The target was a PH domain-containing protein from Nocardiopsaceae.

Target sequence: MTDPDLQLTPEEEDFYAKSSITVVFDIFADTATRIGGKYVHLADHAATEEERRHWKAKIYEVRDQRRAADPDDREALVAHIKRWQAEVARLKDR

Starting antibody Fv, with each chain numbered sequentially: VH: QVQLVQSGAEVKKPGASVKVSCKASGYDFKLYIIHWVRQAPGQGLEWMGYILFLLNFTKYNEKFRGKATMTSDTSASTAYMELSSLRSDDTAVYYCARQSLSKFYFEYWGQGTTVTVSS VL: DIVMTQSPSTLSASVGDRVTITCKASQDISNKLAWYQQKPGKAPKLLISDASTLASGVPSRFSGSGSGTEFTLTISSLQPDDFATYFCQQTYGSSATFGQGTKLEIK

Co-folded model of the target and the binder:
């Protein structure tokens, strides 16, 4: 099974490996806001209660992941960034 | 050698806008982060925000959100900052600075661009 | 935001003096502090990173110390070229915050 959460270019991998953790955390926080906002939009426009509950669960999951994140854990921050950016891309037309 | 060369001094009237340029040389422009810092006459340094070209990411100090717009032309190795709806208290020297690759401090600075806003 | 407070605001000293400038952070920032020197009409110049690491080309009479909330910049024997304004900057948070500056004047 291949999970294409996000395939970064070599330059992007190098950036995340070397850049200031402060900047990595800024990108992490911004990405959480973007995917969270997308989930709010989807919940507000859900056609069924079941669909609305699905998107609301995603909102809480992102919020909890953001709150629990260790701002000094570069590897974990980057993993969240990759996963959330892939999700934003997957949902862009909705 | 790393250089950041900024555009020349500007005199503007209130309500106008100004676009300051910062031309980089001596390094791979898109891989580094450019910060903007201002200094009002007789005052200290005030961080305005940064632009990261590789990932198309910009962060603003909330104080300058809506006032400043940071952009770039990667093909020209040039960063820009535009200030809109100028007021007299926007009078300052505006610096661009390149961040250290791995740490949140500024190794190289442009010479500064004086923007004067007066009636 | 992390507030950086410098003292003194102005310091008068003579060539050969030992001078100390203090920077206080409103919260623990570990060793995440930089010092800059600025001369009139010029851009700031990095002196020290991570509280105590001298930048390339900076004379050894400059030193930095501290961690947590209190930091010092020391010039062990003041030279004529050292009369300038000095700024600290926290490098811990995501919004760079500078101290208000310390002007070092010849006396």
């Amino acid at each position: 099974m291949t999970d294409p959460d996000l395939q970064l270019t070599p330059e992007e991998e190098d950036f995340y490996a070397k850049s200031s953790i402060t900047v990595v955390f800024d990108i992490f926080a911004d990405t959480a806001t973007r995917i969270g906002g997308k989930y709010v939009h989807l919940a507000d426009h859900a056609a069924t209660e079941e669909e609305r509950r699905h998107w609301k669960a995603k909102i809480y999951e992102v919020r909890d992941q953001r709150r629990a994140a260790d701002p000094d854990d570069r590897e974990a921050l980057v993993a969240h960034i990759k996963r959330w950016q892939a999700e934003v891309a997957r949902l862009k037309d909705r | 050698q790393v250089q950041l060369v900024q555009s020349g001094a500007e005199v503007k009237k209130p309500g106008a806008s100004v676009k300051v340029s910062c031309k980089a040389s001596g390094y791979d422009f898109k891989l580094y982060i450019i910060h903007w810092v201002r200094q009002a006459p007789g005052q200290g340094l005030e961080w305005m925000g940064y632009i990261l070209f590789l990932l198309n990411f910009t962060k603003y100090n909330e104080k300058f959100r809506g006032k400043a717009t940071m952009t770039s032309d990667t093909s020209a190795s040039t960063a820009y900052m535009e200030l809109s709806s100028l007021r007299s208290d926007d009078t300052a020297v505006y610096y661009c600075a390149r961040q250290s690759l791995s740490k949140f401090y500024f190794e190289y600075w442009g010479q500064g661009t004086t923007v004067t806003v007066s009636s | 935001d992390i507030v950086m407070t410098q003292s003194p605001s102005t310091l008068s000293a003579s060539v050969g003096d030992r001078v100390t400038i203090t920077c206080k952070a409103s919260q623990d920032i570990s060793n995440k502090l930089a010092w800059y020197q600025q001369k009139p009409g010029k851009a700031p110049k990095l002196l020290i990173s991570d509280a105590s690491t001298l930048a390339s080309g900076v004379p050894s009479r400059f030193s930095g110390s501290g961690s947590g909330t209190e930091f010092t910049l020391t010039i062990s024997s003041l030279q004529p070229d050292d009369f300038a304004t000095y700024f600290c900057q926290q490098t811990y948070g995501s919004s760079a915050t500078f101290g208000q500056g310390t002007k070092l004047e010849i006396k």

All structures and binding outcomes were predicted by computation, and none was measured experimentally.

## Mutant 1: VL Y92→H

With VL Y92→H in place, the binder was predicted to roughly match the starting design, which remained the incumbent. In CDR-L3, the tyrosine had formed a backbone hydrogen bond with target T22, whereas histidine only grazed that residue. Neither the bond nor the phenol ring therefore seemed essential.

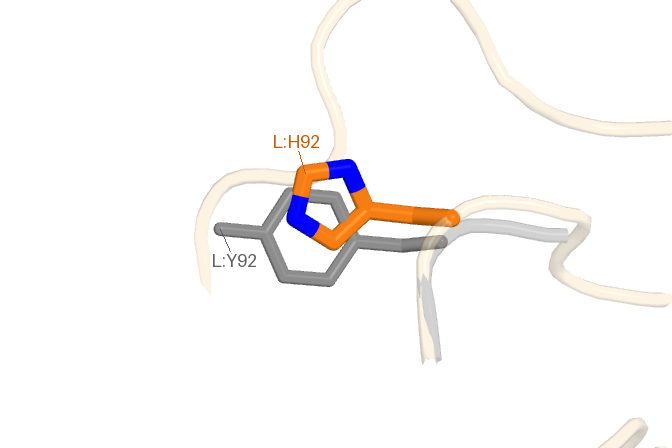
Close-up of VL Y92→H, with the old side chain gray and the new one orange; target residues, blue in close-ups, are too distant to be drawn here. In every panel, a dashed line is a polar contact in that particular model; the text follows the consensus of the predictions, so the two can differ.

## Mutant 2: VH L54→I

The CDR-H2 edit VH L54→I registered as a regression from the incumbent in predicted binding. Both isomers lay against target E11, E12 and F15, so the contacts did not explain the loss. Branching closer to the backbone may have suited this loop position less well.

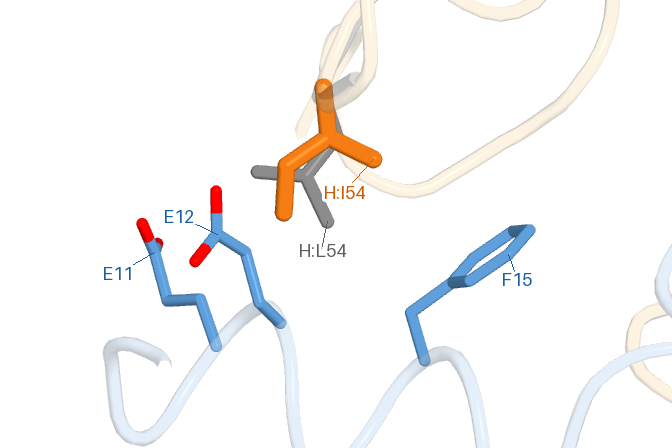
VH L54→I beside target E11, E12 and F15.

## Mutant 3: VH F57→W and F104→L

According to the prediction, the mutant carrying VH F57→W and F104→L bound worse than the incumbent. In CDR-H2, tryptophan kept the contacts with target D26, I27 and D30 and added a hydrogen bond to D30. In CDR-H3, leucine met target S20 and T22, where phenylalanine had met T22 and V23. The extra hydrogen bond did not secure a gain, and neither edit could be blamed individually.

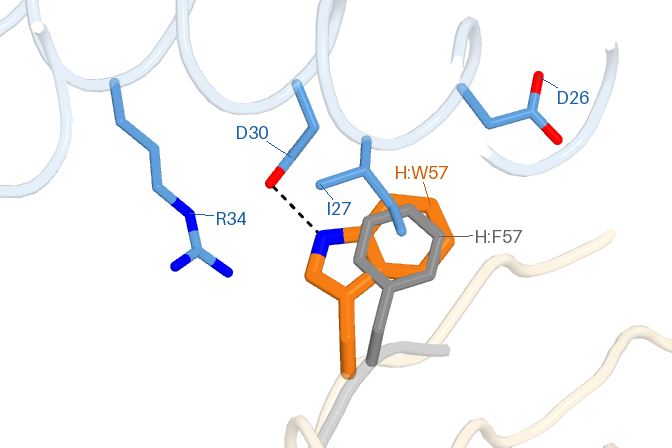
VH F57→W with target D26, I27, D30 and R34.

## Mutant 4: VH I33→W

For the VH I33→W mutant, computed binding was far weaker than that of the incumbent. The CDR-H1 isoleucine had rested against the hydrophobic target residues F15 and V23, but with tryptophan the complex could not be modelled reliably. The indole was probably too large for this space.

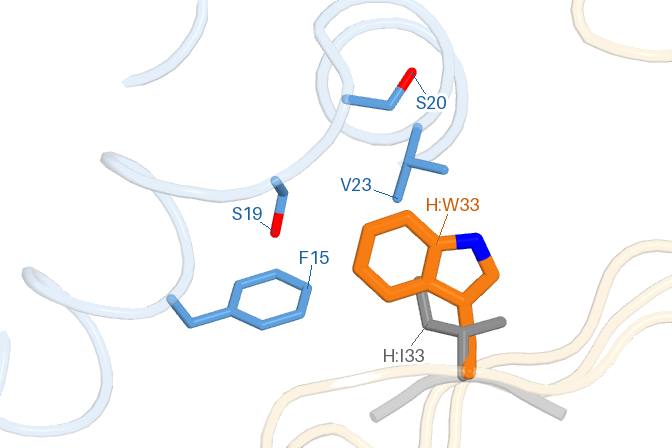
VH I33→W with target F15, S19, S20 and V23.

## Mutant 5: VH L52→I

Carrying VH L52→I, the binder outperformed the incumbent in the prediction and replaced it. This CDR-H2 residue contacted target F15 both before and after the edit, while VH L101 in CDR-H3 gained a contact with target K18. The altered branching may have seated the side chain better beside the aromatic ring, although its own contacts did not establish this.

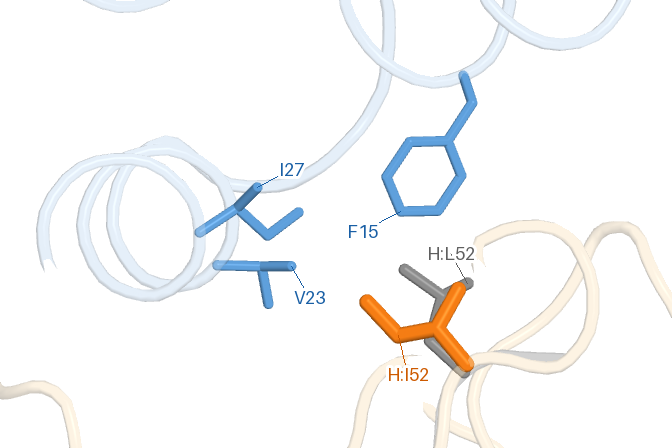
VH L52→I near target F15, V23 and I27.

## Mutant 6: VH K30→R

As far as predicted binding went, VH K30→R was essentially neutral, and it was not retained. Arginine preserved the salt bridge from CDR-H1 to target E11 but lost the lysine's packing against that residue. This suggested that either positive side chain could serve as the glutamate's partner.

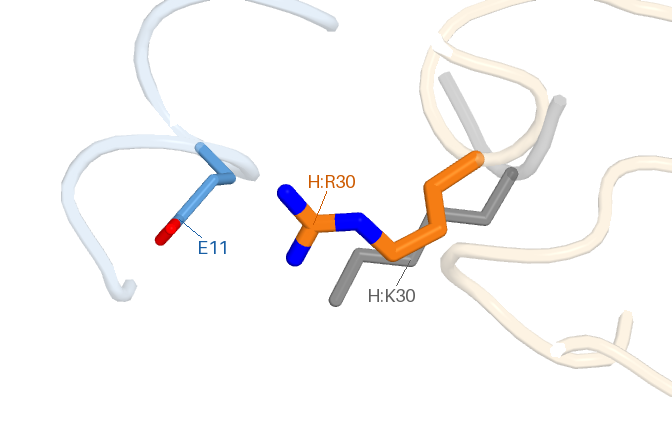
VH K30→R beside target E11.

## Mutant 7: VH I33→Y and S102→T

With VH I33→Y and S102→T in place, the modelled binder appeared to underperform the incumbent. Tyrosine retained the contacts with target F15 and V23, and threonine in CDR-H3, like serine, only brushed target K18, S19 and S20. VH L101 gained a main-chain hydrogen bond with the backbone of target S20. Crowding at VH position 33 would agree with the tryptophan result, but the paired edits left the cause open.

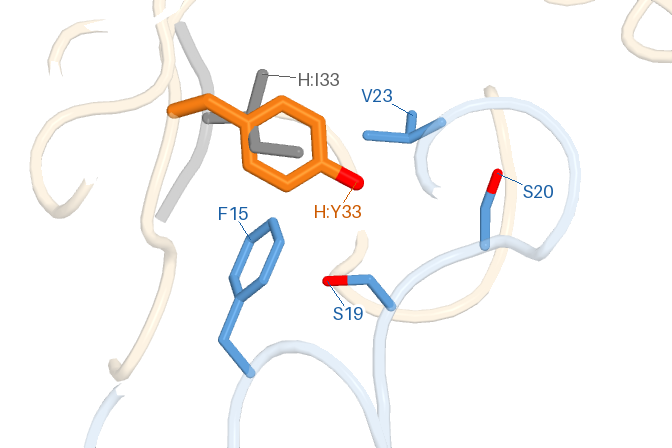
VH I33→Y with target F15, S19, S20 and V23.

## Mutant 8: VH F57→V and F104→H

Together, VH F57→V and F104→H brought no appreciable change in predicted binding, and the incumbent stood. Valine kept contact with target I27 and D30 but lost D26, while VH L55 gained contact with target I27. Histidine stayed against target T22 and exchanged V23 for S20, to which it hydrogen-bonded. Each edit may have been harmless, or a gain from one may have offset a loss from the other.

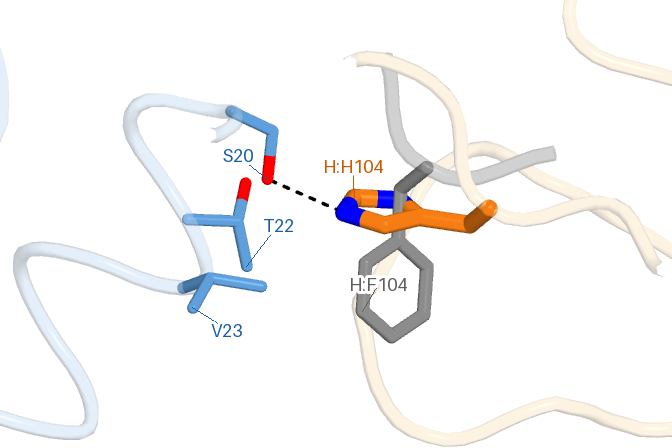
VH F104→H beside target S20, T22 and V23.

## Mutant 9: VH Y50→E and L101→F

The prediction indicated that the mutant with VH Y50→E and L101→F bound far worse than the incumbent. The CDR-H2 tyrosine had touched target V23 and hydrogen-bonded to D26, and the leucine had lain against target K18. No dependable arrangement of the new complex emerged. Repulsion between the introduced glutamate and target D26 was a plausible cause, though the phenylalanine could also have contributed.

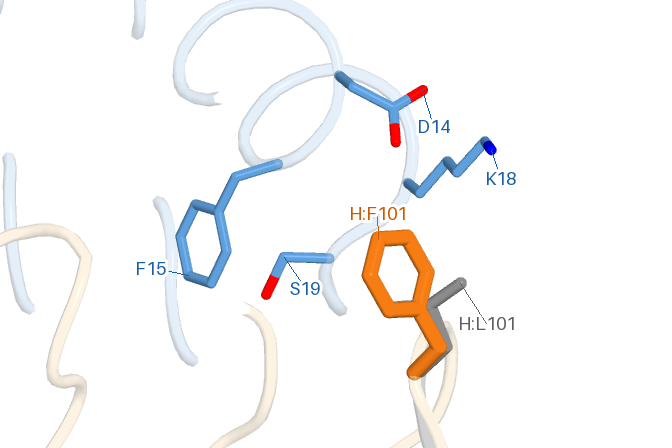
VH L101→F, laid onto the earlier design's pose, with target D14, F15, K18 and S19.

## Mutant 10: VH I52→Y

When VH I52→Y was assessed, its predicted binding was much weaker than the incumbent's. Isoleucine had sat against target F15, whereas the tyrosine mutant could not be placed with confidence. Taken with the earlier leucine result, this pointed to a site with room for an aliphatic side chain but not a bulky phenol.

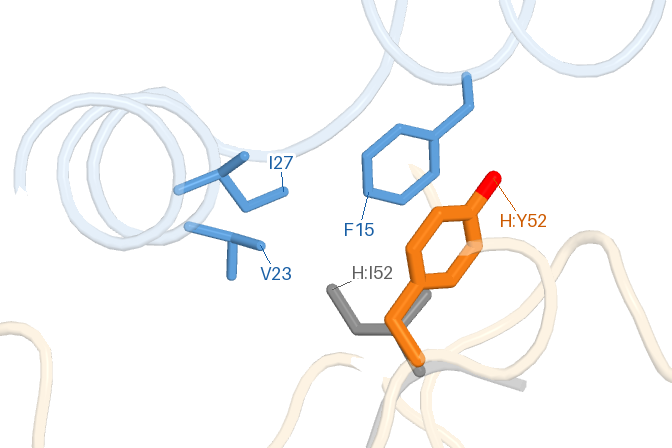
VH I52→Y near target F15, V23 and I27.

## Mutant 11: VH F57→L

With VH F57→L, the binder was computed to fall far short of the incumbent. Phenylalanine had spanned target D26, I27 and D30 along a helix, while leucine reached only I27. The reduced coverage probably mattered. An aromatic ring could not be called indispensable, however, since valine had kept the D30 contact and been tolerated alongside VH F104→H.

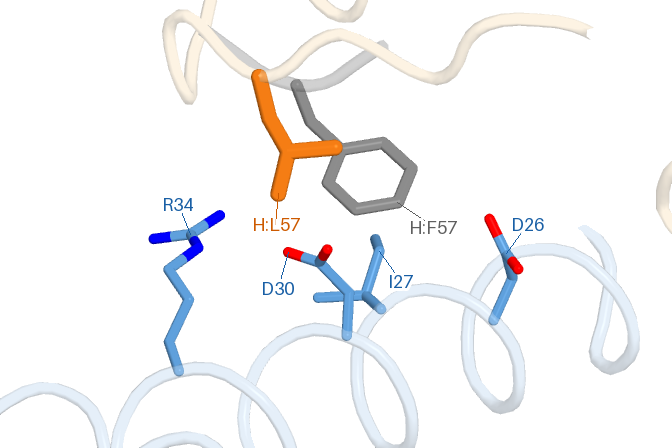
VH F57→L with target D26, I27, D30 and R34.

## Mutant 12: VH Y50→D

In terms of modelled binding, VH Y50→D was strongly detrimental relative to the incumbent. It removed the ring that met target V23 and the hydroxyl that bonded to D26, and left the binding geometry uncertain. Both acidic replacements at this position had now accompanied large losses, consistent with repulsion from target D26, loss of the tyrosine's contacts, or both.

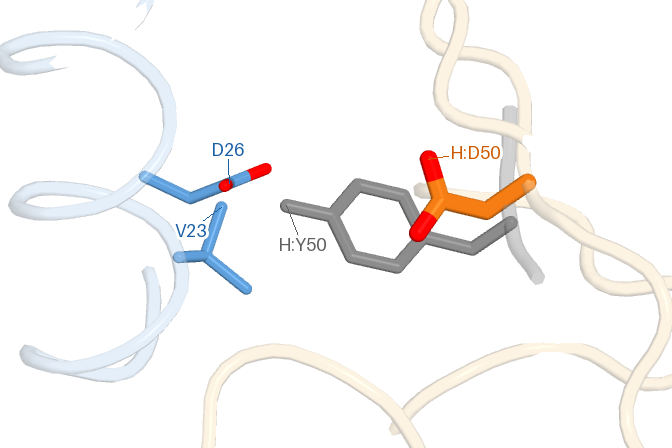
VH Y50→D beside target V23 and D26.

## Mutant 13: VL G93→S

With VL G93→S in place, the binder was predicted to outbind the incumbent, and the edit was carried forward. Serine, like glycine, made only marginal contact with target T22, and VH L101 lost its packing against target K18. The contacts thus did not account for the gain; serine may have restricted the flexibility of CDR-L3.

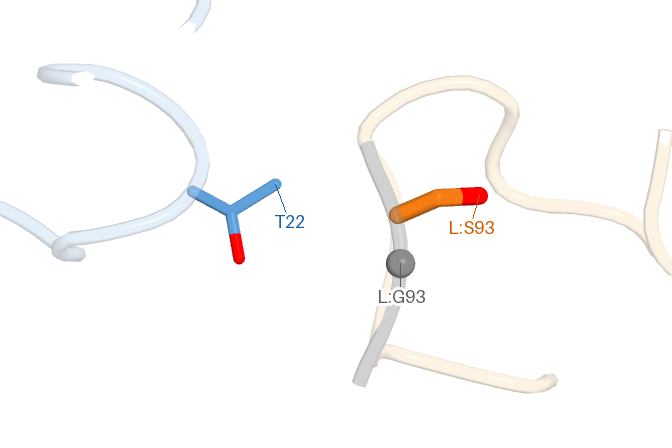
VL G93→S beside target T22.

## Mutant 14: VH L31→K and F104→L

The pairing of VH L31→K and F104→L was a predicted improvement on the incumbent, and both edits were kept. In CDR-H1, a glancing contact with target E11 gave way to one with F15. VH position 104 again traded target V23 for S20 while keeping T22. Elsewhere, VH Y50 lost its contact with target V23, and VL Y92 its backbone hydrogen bond to target T22. Lysine may have complemented the acidic target surface, but it formed no salt bridge, and neither edit was tested alone.

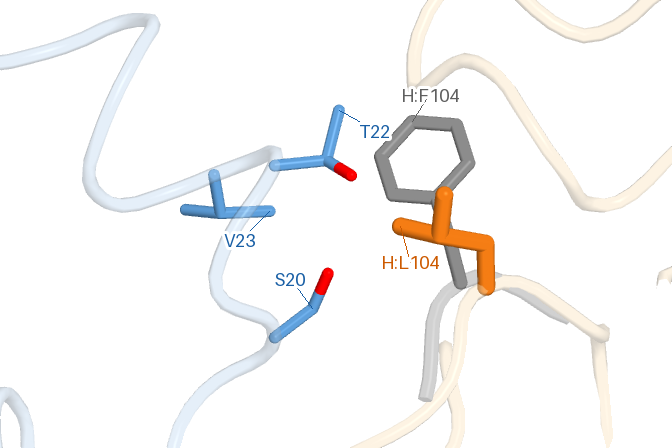
VH F104→L with target S20, T22 and V23.

## Mutant 15: VH L55→Y and L101→H

According to the prediction, the mutant combining VH L55→Y and L101→H bound far worse than the incumbent. In CDR-H2, tyrosine kept the contacts with target E12, F15 and Y16 and added a hydrogen bond to Y16. Histidine settled against target K18, where leucine had only skimmed K18, S19 and S20. VH Y50 regained target V23, but VH L104 lost target T22. These changes did not readily explain so large a decline or assign it to either edit.

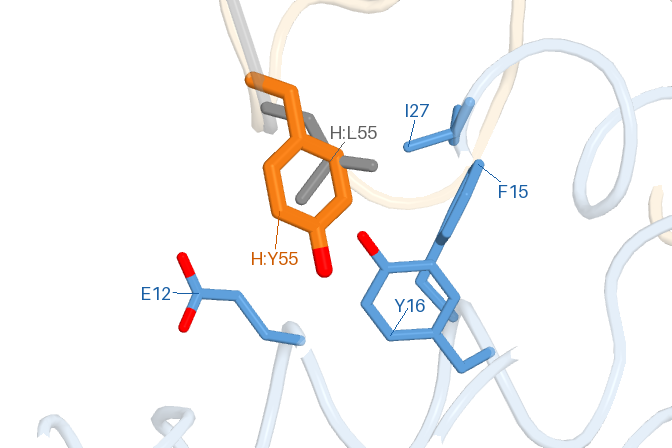
VH L55→Y with target E12, F15, Y16 and I27.

## The final design and the target's preferences

The best design overall was mutant 14, which carried VH L31→K, L52→I and F104→L together with VL G93→S. It was predicted to bind far better than the starting design, and its interface was modelled with confidence.

Final sequence: VH: QVQLVQSGAEVKKPGASVKVSCKASGYDFKKYIIHWVRQAPGQGLEWMGYIIFLLNFTKYNEKFRGKATMTSDTSASTAYMELSSLRSDDTAVYYCARQSLSKLYFEYWGQGTTVTVSS VL: DIVMTQSPSTLSASVGDRVTITCKASQDISNKLAWYQQKPGKAPKLLISDASTLASGVPSRFSGSGSGTEFTLTISSLQPDDFATYFCQQTYSSSATFGQGTKLEIK

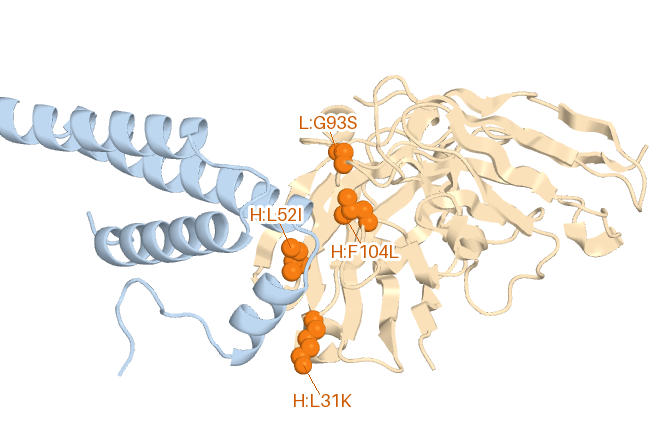
The whole final complex, with the target pale blue, the binder pale orange and the side chains that differ from the start shown as orange spheres.

The predictions favored an aliphatic cluster around target F15, formed by VH I33, I52, L54 and L55 and extending to target Y16, V23 and I27. Shape mattered within it, with isoleucine preferred at VH position 52 and leucine at 54. Beside the cluster, VH F57 covered target D26, I27 and D30. VH position 104 appeared more permissive, ending as a leucine against target S20 and T22.

The favored designs also gave the target's acidic residues positive or hydrogen-bonding partners. Target E11 paired with lysine or arginine at VH position 30, despite the nearby negative charge of VH D28. Target D26 took a salt bridge from VH K59 and hydrogen bonds from VH Y50 and VL S94. At the edge of the interface, serine was preferred to glycine at VL position 93.

The predictions disfavored large aromatics at VH positions 33 and 52, acidic residues at 50 and leucine at 57, and possibly tyrosine at 55, which was tested only in a pair. Added hydrogen bonds were no guarantee of improvement, and the better designs kept compact hydrophobic side chains around target F15 while preserving the partners of E11 and D26.